An isoleucine on a helix of the Thermoplasmatales iron-dependent repressor lies cradled by the light-chain loops of a designed antibody Fv. Around it, this target offers a mix of hydrophobic and charged side chains.

Target sequence: MEITKKERDCIVKIKELSGSFPPRLSDLAVGLNIKPPTAIELLERLERKGLIKKEHGMIILTDNGNNEYSKIMLAHRTYETLLSMSGVSAEDACLQAEKIDYLMEPESMRHVLKSLGSPEKCPHGKPIPKE

Starting design: VH: EVQLVQSGAEVKKPGESLKISCKGSGYTFTSNGIGWVRQMPGKGLEWMGMISPKVSKTYYSEKFKVQVTISADKSISTAYLQWSSLKASDTAMYYCARLADGEAPTLDYWGQGTLVTVSS VL: DIVMTQTPLSLSVTPGQPASISCRSSQSLDNDWLPNALHWYLQKPGQSPQLLIYEISNRFSGVPDRFSGSGSGTDFTLKISRVEAEDVGVYYCMQSYDWPRTFGQGTKVEIK

A model of the two together, with the target as the first chain:
């Protein structure tokens, strides 16, 4: 699924804000530091792509949305690991990965992960999705 | 019972700094945002901005963005409004108010107001 | 910024008579993701503002049923079926649809 940087940030933020309850629009707007109408526009685009749904005022990632999240995290955490092994700090590696993780093909990232020795976790101790 | 208690009235001179407070009680402070509203003498209500204490993020109306700082101390359930250099035009009543739960939250509980007078 | 325009700006009412206050927004507030982003507040003389009606038509806790709100799109109305002496003050509408939140100019309600 082809998504924009703003849509990528939205998917990740929805997942981050989903603790015991899914986030509401106001939580998302604050979390993304964007105006509510801008958040609505992103949500409408993600809904048209089948990645989210609205239930009882709450924003929920669909099965396809969760799959997209996993693809983003595979790319993000694989690239972080590559950069960390190359001497980049974990914080800088995270910042760099955020810029491109949504552009990377999952199949290519699985090959990179294998070449790194198939590590189970990223530099921040987060599991790397293997799909 | 939800309460927002503000610090007392202030009389200041131009150029002085000021920090006024808004203490929340009767609810989990980090569960709701706190907004600030200005009322100039004889005038209506103006939204200034807000803070989310849970994530310590602030949002300002463009008019106020460089004029004030909004902050909070979660450990004492208190939000703050602060000027580094007051002007006579800052003379007003300042209210804090709690953002309700919901998609487009309203301001459900209000502080008693803090009168700030700035004169030579 | 969304401009909220109230009419009238001042209203003198005989006790027991109805009152109606209009609030118009410079753009529609209708949206399925952010519905009902219009609220009403009362500031009684010498007091802080207090929430009266939230989300167009819902009375806040303790608000008498003589107060009602309605509207959609750009046009919203607050009605008081029978004005009482305690209803004196300034009424404000406020939109929470977009940042910054904006208030109407206020409508001063007095008793004749």
């Amino acid at each position: 699924m082809e998504i924009t940087k703003k849509e990528r940030d939205c998917i990740v933020k929805i997942k981050e804000l989903s603790g015991s309850f899914p986030p509401r629009l106001s939580d998302l707007a604050v979390g993304l530091n964007i105006k509510p109408p801008t958040a609505i526009e992103l949500l409408e685009r993600l809904e048209r792509k089948g990645l989210i749904k609205k239930e009882h005022g709450m924003i929920i990632l669909t099965d396809n949305g969760n799959n997209e999240y996993s693809k983003i995290m595979l790319a993000h955490r694989t690239y972080e690991t590559l950069l960390s092994m190359s001497g980049v700090s974990a914080e800088d590696a995270c910042l760099q990965a955020e810029k491109i993780d949504y552009l990377m093909e999952p199949e290519s990232m699985r090959h990179v992960l294998k070449s790194l020795g198939s590590p189970e976790k990223c530099p921040h101790g987060k599991p790397i999705p293997k799909e | 019972e939800v309460q927002l208690v503000q610090s007392g009235a202030e009389v200041k001179k131009p150029g002085e700094s000021l920090k006024i407070s808004c203490k929340g009680s009767g609810y989990t402070f980090t569960s709701n945002g706190i907004g600030w509203v200005r009322q100039m003498p004889g005038k209506g209500l103006e939204w200034m901005g807000m803070i989310s204490p849970k994530v310590s993020k602030t949002y300002y109306s463009e008019k106020f963005k460089v004029q004030v700082t909004i902050s909070a101390d979660k450990s004492i359930s208190t939000a703050y409004l602060q000027w580094s250099s007051l002007k006579a035009s800052d003379t007003a009543m300042y209210y804090c108010a709690r953002l309700a739960d919901g998609e487009a939250p309203t301001l459900d509980y209000w502080g008693q107001g803090t009168l700030v007078t700035v004169s030579s | 910024d969304i401009v909220m325009t109230q009419t009238p700006l001042s209203l003198s009412v005989t006790p027991g008579q109805p009152a109606s206050i209009s609030c118009r927004s410079s753009q529609s507030l209708d949206n399925d993701w952010l519905p009902n982003a219009l609220h009403w507040y009362l500031q009684k003389p010498g007091q802080s503002p207090q929430l009266l009606i939230y989300e167009i038509s819902n009375r806040f806790s303790g608000v008498p049923d003589r107060f009602s709100g309605s509207g959609s799109g750009t046009d919203f109305t607050l009605k008081i079926s029978r004005v009482e002496a305690e209803d004196v003050g300034v009424y404000y509408c406020m939109q929470s649809y977009d940042w910054p939140r904006t208030f109407g100019q206020g409508t001063k309600v007095e008793i004749k």

All structures and binding changes here are computed, with no measurement to confirm them. Binder residues carry VH or VL and are numbered sequentially along each chain; unlabelled residues belong to the target. Each variant is built on the running best, initially the starting design.

## VL position 34

Is the VL L34F variant a stronger or weaker binder than the running best?

Prediction: Weaker. VL Leu34, in CDR-L1, rests against Leu25 and Ile40. The variant cannot be placed reliably, but a rigid ring may be too bulky here.

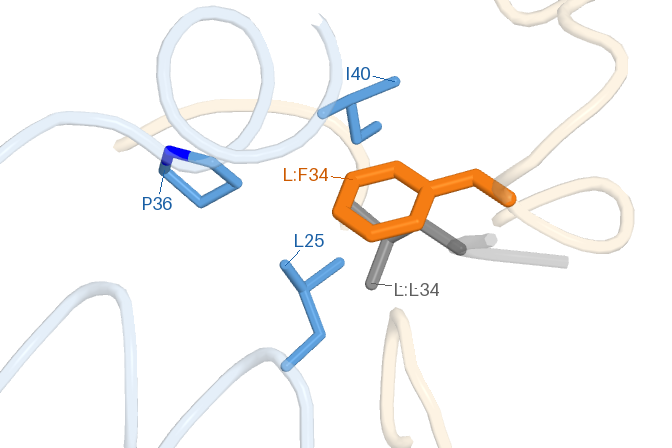
VL L34F near Leu25, Pro36 and Ile40, with the old side chain gray, the new one orange and target residues blue. Each close-up shows one of several predicted models, with close polar atoms joined by dashes; the discussion ignores those that don't recur across predictions.

## VH 59 and VL 33

Does VH Y59T/VL W33D sacrifice binding strength?

Prediction: Yes, strength is sacrificed. VH Tyr59, in CDR-H2, hydrogen-bonds to the Val30 backbone, while VL Trp33 spreads across Ile40, Leu43, Glu44, Glu47, Ile52 and Lys54. The new contacts are uncertain. Both replacements are smaller, and either could be responsible.

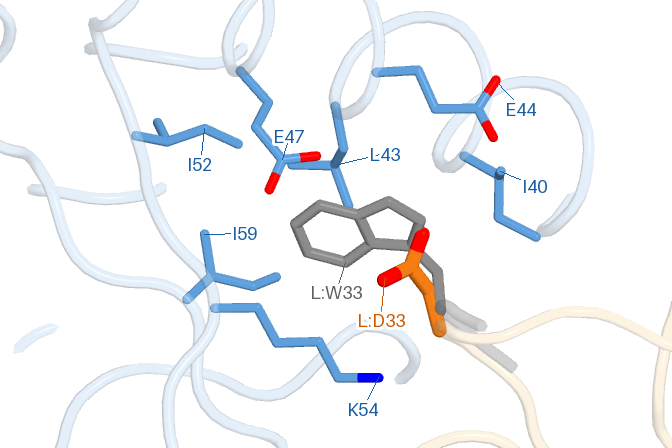
VL W33D overlaid on the earlier pose, among Leu43, Glu44, Glu47 and Ile52.

## VL position 35

Is VL P35E an upgrade?

Prediction: No, a downgrade. VL Pro35 only grazes Lys54. Glutamate could in principle pair with that lysine, but no dependable structure emerges to support this.

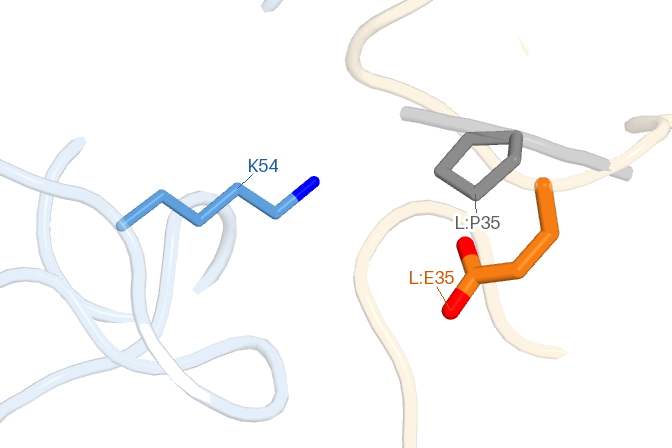
VL P35E beside Lys54.

## Leucine at VL 35

Following VL P35L, how does the binder compare with the running best?

Prediction: It binds worse. Its placement is again unclear. Since charged and hydrophobic replacements both lose, proline may matter more for shaping CDR-L1 than for touching Lys54.

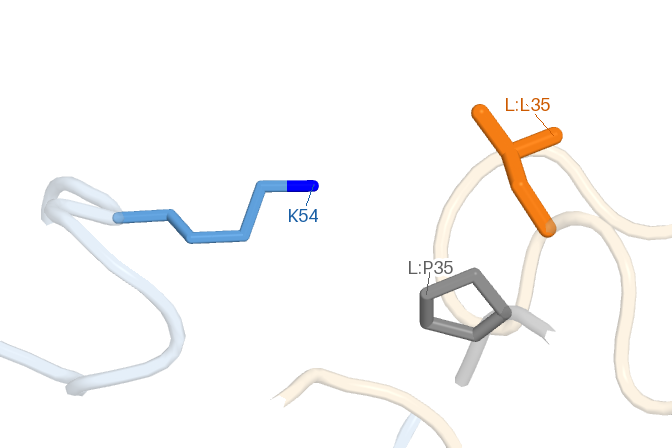
VL P35L beside Lys54.

## VH position 57

Does VH K57V weaken binding?

Prediction: Yes, it does. VH Lys57, in CDR-H2, merely brushes Val30 and Gly31. With the valine's position unresolved, these faint contacts do not explain the loss.

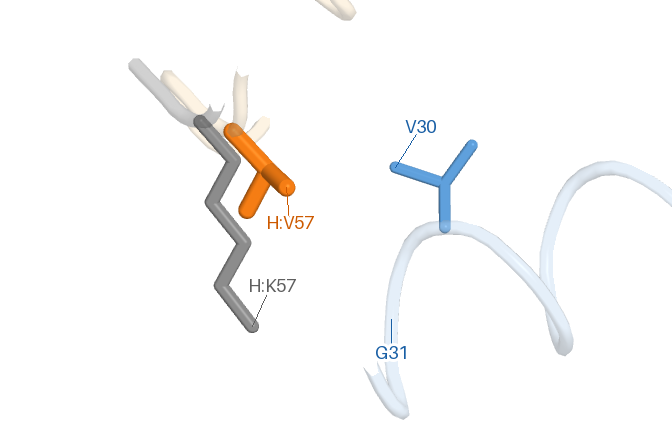
VH K57V near Val30 and Gly31.

## VL position 33

Is the VL W33M variant a stronger or weaker binder than the running best?

Prediction: Far weaker. This time VL Trp33 changes alone. No trustworthy arrangement results, but slender methionine probably cannot cover the patch around Leu43 and Ile52 as a broad indole ring does.

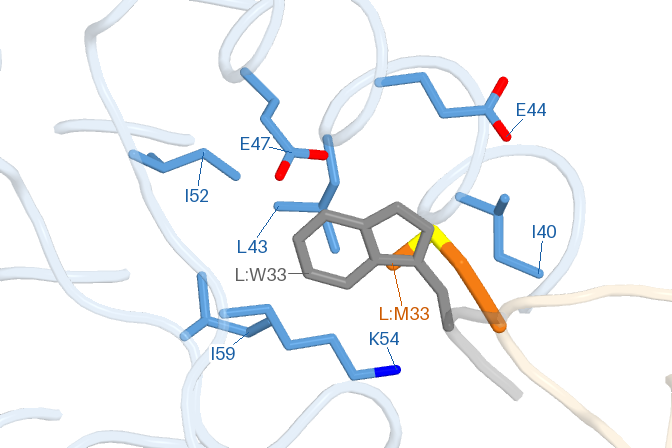
VL W33M among Ile40, Leu43, Glu47, Ile52 and Lys54.

## VL position 98

Does VL D98F sacrifice binding strength?

Prediction: Yes, it costs strength. VL Asp98, in CDR-L3, leans on Pro37. Aromatic rings often stack well on proline, yet this variant finds no convincing fit, perhaps for lack of room.

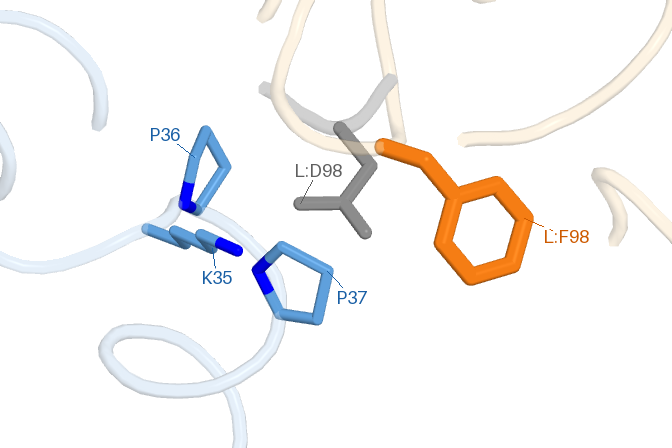
VL D98F near Lys35, Pro36 and Pro37.

## VH position 52

Is VH S52E an upgrade?

Prediction: No, more of a sidegrade, and it is not kept. VH Ser52, in CDR-H2, skims Val30, whereas glutamate makes no lasting contact. Changes elsewhere may cancel out: VL Asn31 gains a hydrogen bond to Glu44, while VH Glu103 loses its salt bridge to Lys54 and VL Trp99 leaves Val30.

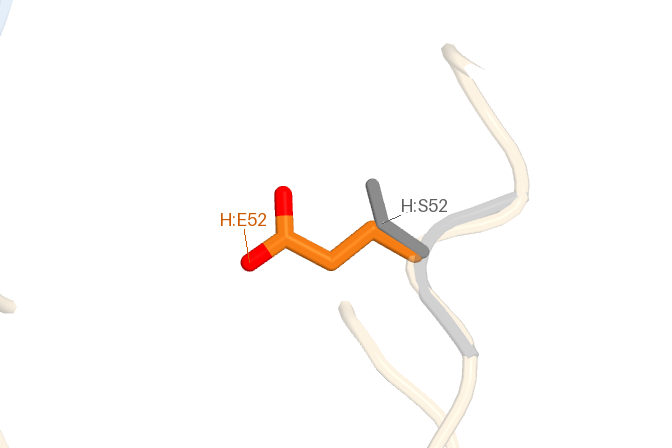
VH S52E, with the earlier binder overlaid on the new pose.

## Threonine at VH 57

Following VH K57T, how does the binder compare with the running best?

Prediction: It binds comparably, so lysine stays. Threonine retains a light touch on Val30, though not Gly31. It resembles valine in shape but fares better, suggesting that this position prefers some polarity.

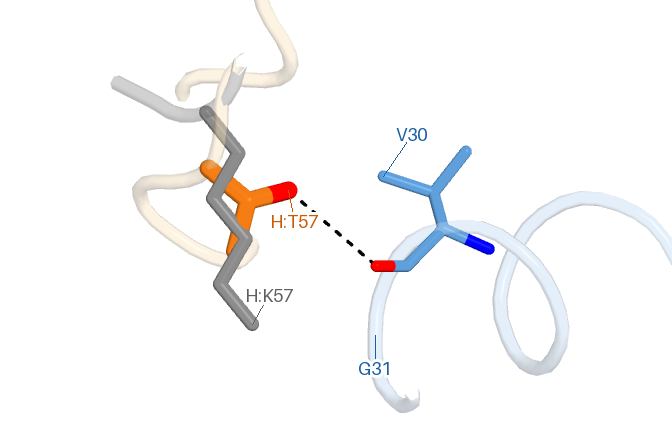
VH K57T near Val30 and Gly31.

## VL position 97

Does VL Y97K weaken binding?

Prediction: Yes, it does. VL Tyr97, in CDR-L3, lies against Pro37 and Ile40. Where lysine would sit is uncertain, but a flexible, charged chain probably suits these nonpolar neighbours poorly.

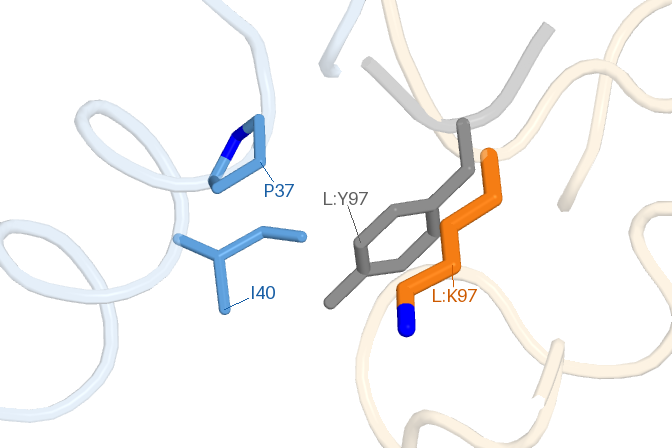
VL Y97K beside Pro37 and Ile40.

## VL position 32

Is the VL D32K variant a stronger or weaker binder than the running best?

Prediction: Stronger, and it becomes the running best. This CDR-L1 position keeps its backbone hydrogen bond to Lys54, and the new lysine adds a salt bridge to Glu47. VL Trp33 also gains contact with Ile59. Reversing the charge plausibly turns repulsion from Glu47 into attraction.

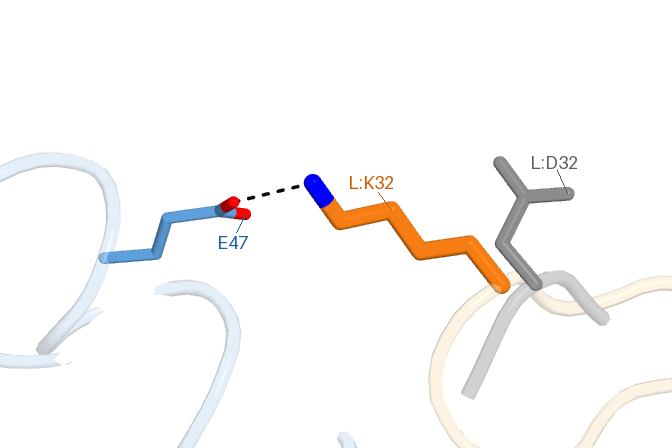
VL D32K beside Glu47.

## VL position 31

Does VL N31E sacrifice binding strength?

Prediction: Yes, a great deal. In the running best, VL Asn31 touches Ile40 and hydrogen-bonds to Glu44. The variant's geometry is unsettled, but glutamate lacks asparagine's hydrogen-bond donor and may repel Glu44.

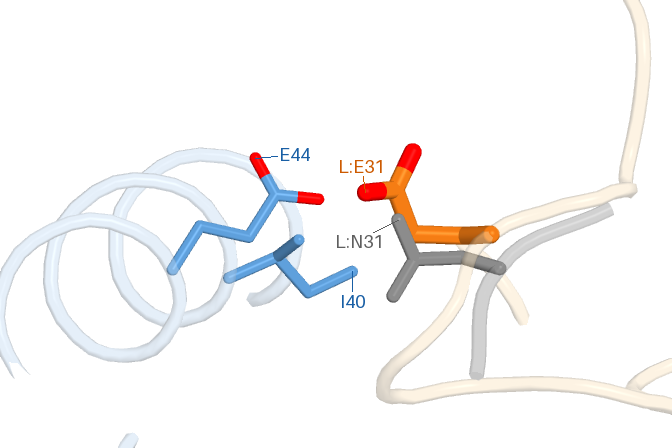
VL N31E overlaid on the earlier pose, near Ile40 and Glu44.

## VH 55 and VH 103

Is VH V55L/E103G an upgrade?

Prediction: Yes, an upgrade, and both mutations carry forward. In CDR-H2, the longer VH Leu55 keeps valine's contact with Val30 and also reaches Leu17. In CDR-H3, VH Gly103 trades glutamate's Lys54 salt bridge and Gly57 contact for a backbone-to-backbone hydrogen bond with Ser26. The binder's own VH Lys54 loses a salt bridge to Asp27. Added packing or a closer backbone approach may outweigh these losses, but neither mutation is tested alone.

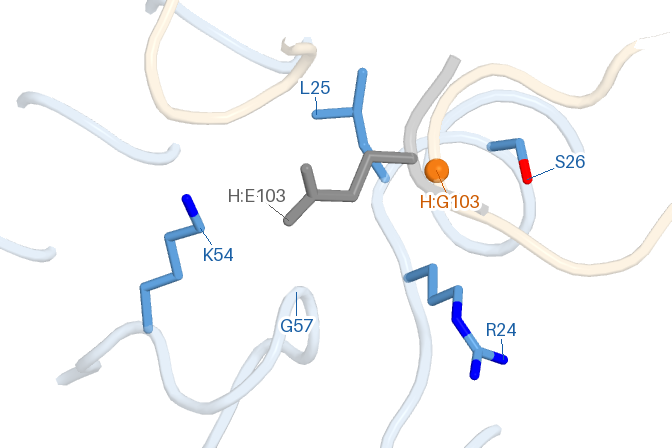
VH E103G near the target's Ser26, Lys54 and Gly57.

## VH 102 and VL 34

Following VH G102V/VL L34D, how does the binder compare with the running best?

Prediction: It binds far worse. VH Gly102 makes a backbone hydrogen bond to Ser26, and VL Leu34 meets Leu25 and Ile40. No reliable complex emerges. Valine could strain CDR-H3, and aspartate could put a charge against hydrophobic surface.

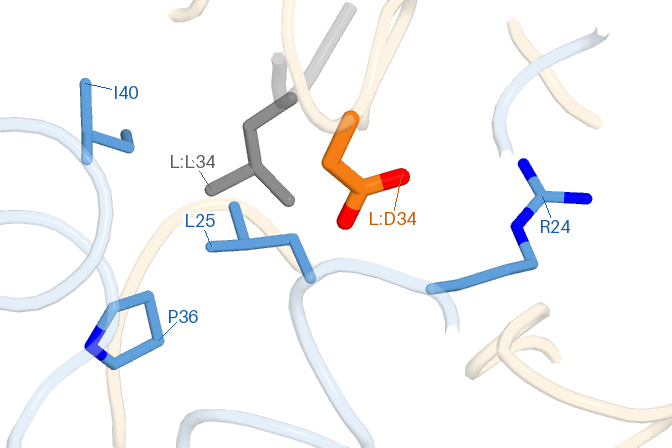
VL L34D near Arg24, Leu25, Pro36 and Ile40.

## VL position 101

Does VL R101Y weaken binding?

Prediction: No, it strengthens it, and the mutation is kept. Neither side chain at this CDR-L3 position touches the target consistently. VL Trp99 gains a backbone hydrogen bond to Lys35, while VH Gly102 and VH Gly103 lose theirs to Ser26. The benefit seems indirect, and the contacts do not fully explain it.

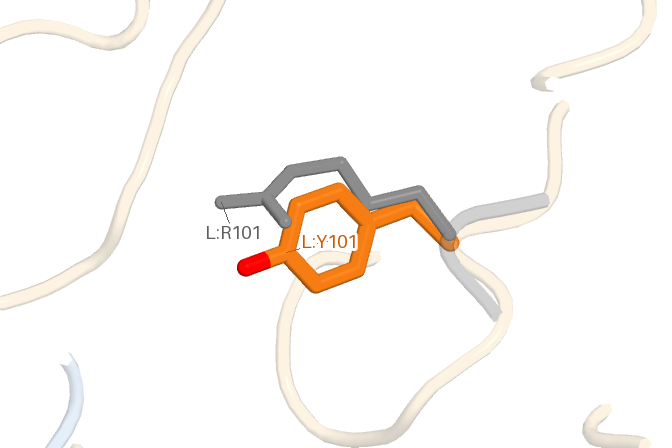
VL R101Y in close-up.

## VL 31 and VL 97

Is the VL N31D/Y97H variant a stronger or weaker binder than the running best?

Prediction: Much weaker. Both original residues contact Ile40, and their replacements cannot be located with confidence. Aspartate may repel Glu44, as proposed for glutamate here, but the smaller, more polar histidine could share the blame.

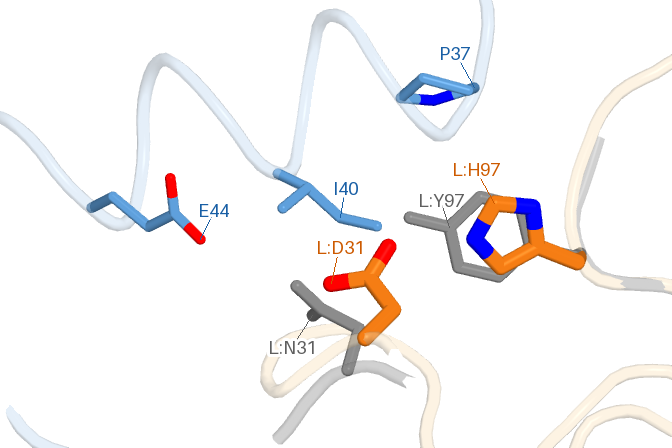
VL N31D/Y97H overlaid on the earlier pose, near Pro37, Ile40 and Glu44.

## VH 102 and VL 97

Does VH G102V/VL Y97L sacrifice binding strength?

Prediction: Yes, strength drops. Where tyrosine presses on Ile40, leucine only skims Pro36, Pro37 and Ile40. Valine loses glycine's faint contact with Arg24, and VH Pro105 leaves Ser26, although VL Trp33 gains Ile40. Looser packing at either mutated site could explain the result.

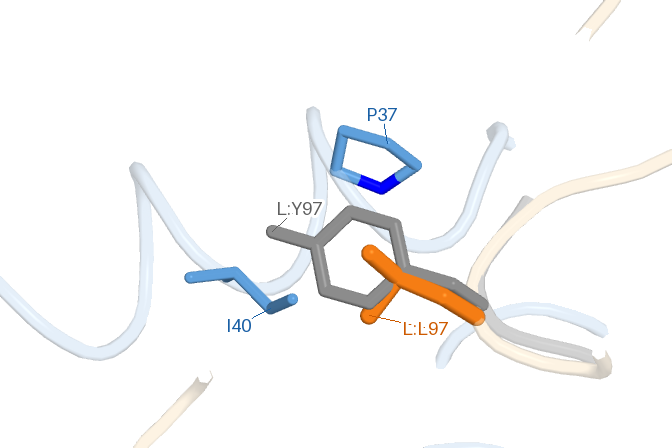
VL Y97L beside Pro37 and Ile40.

## What the target favors

The overall best design combines VH V55L/E103G with VL D32K/R101Y. It is predicted to bind far better than the start, with moderate confidence in the modelled interface.

Final design: VH: EVQLVQSGAEVKKPGESLKISCKGSGYTFTSNGIGWVRQMPGKGLEWMGMISPKLSKTYYSEKFKVQVTISADKSISTAYLQWSSLKASDTAMYYCARLADGGAPTLDYWGQGTLVTVSS VL: DIVMTQTPLSLSVTPGQPASISCRSSQSLDNKWLPNALHWYLQKPGQSPQLLIYEISNRFSGVPDRFSGSGSGTDFTLKISRVEAEDVGVYYCMQSYDWPYTFGQGTKVEIK

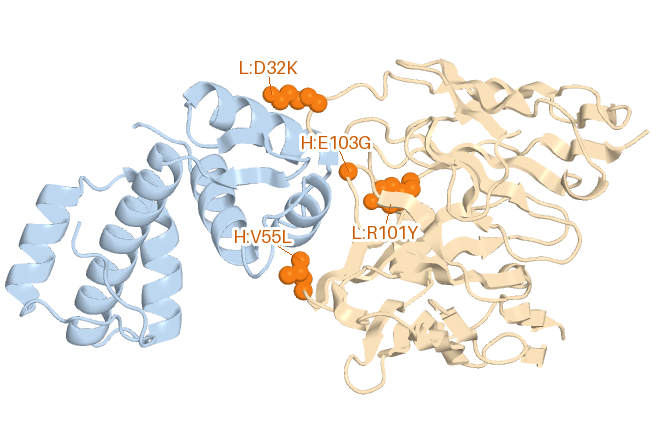
The final complex, with the target pale blue, the binder pale orange and the side chains that differ from the start as orange spheres.

The predictions favor an interface carried mainly by VL. They call for a broad aromatic at VL 33 over Leu43 and Ile52, a positive side chain at VL 32 facing Glu47, and a neutral amide at VL 31. Leucine at VL 34 suits Leu25, tyrosine at VL 97 suits Ile40, and compact VL Asp98 fits beside Pro37. VL Trp99, never varied, spans Ala29, Val30 and Ile34 through Pro36. VL Pro35 and VL Tyr101 appear to help indirectly.

On VH, the predictions favor leucine at 55, reaching Leu17 and Val30, together with glycine at 103. They disfavor valine at VH 57, phenylalanine at VL 34 or VL 98, and giving up the rings of VL Trp33 or VL Tyr97. New acidic residues in CDR-L1, which faces hydrophobic surface flanked by Glu44 and Glu47, also look worth avoiding: every variant that adds one is predicted to bind worse.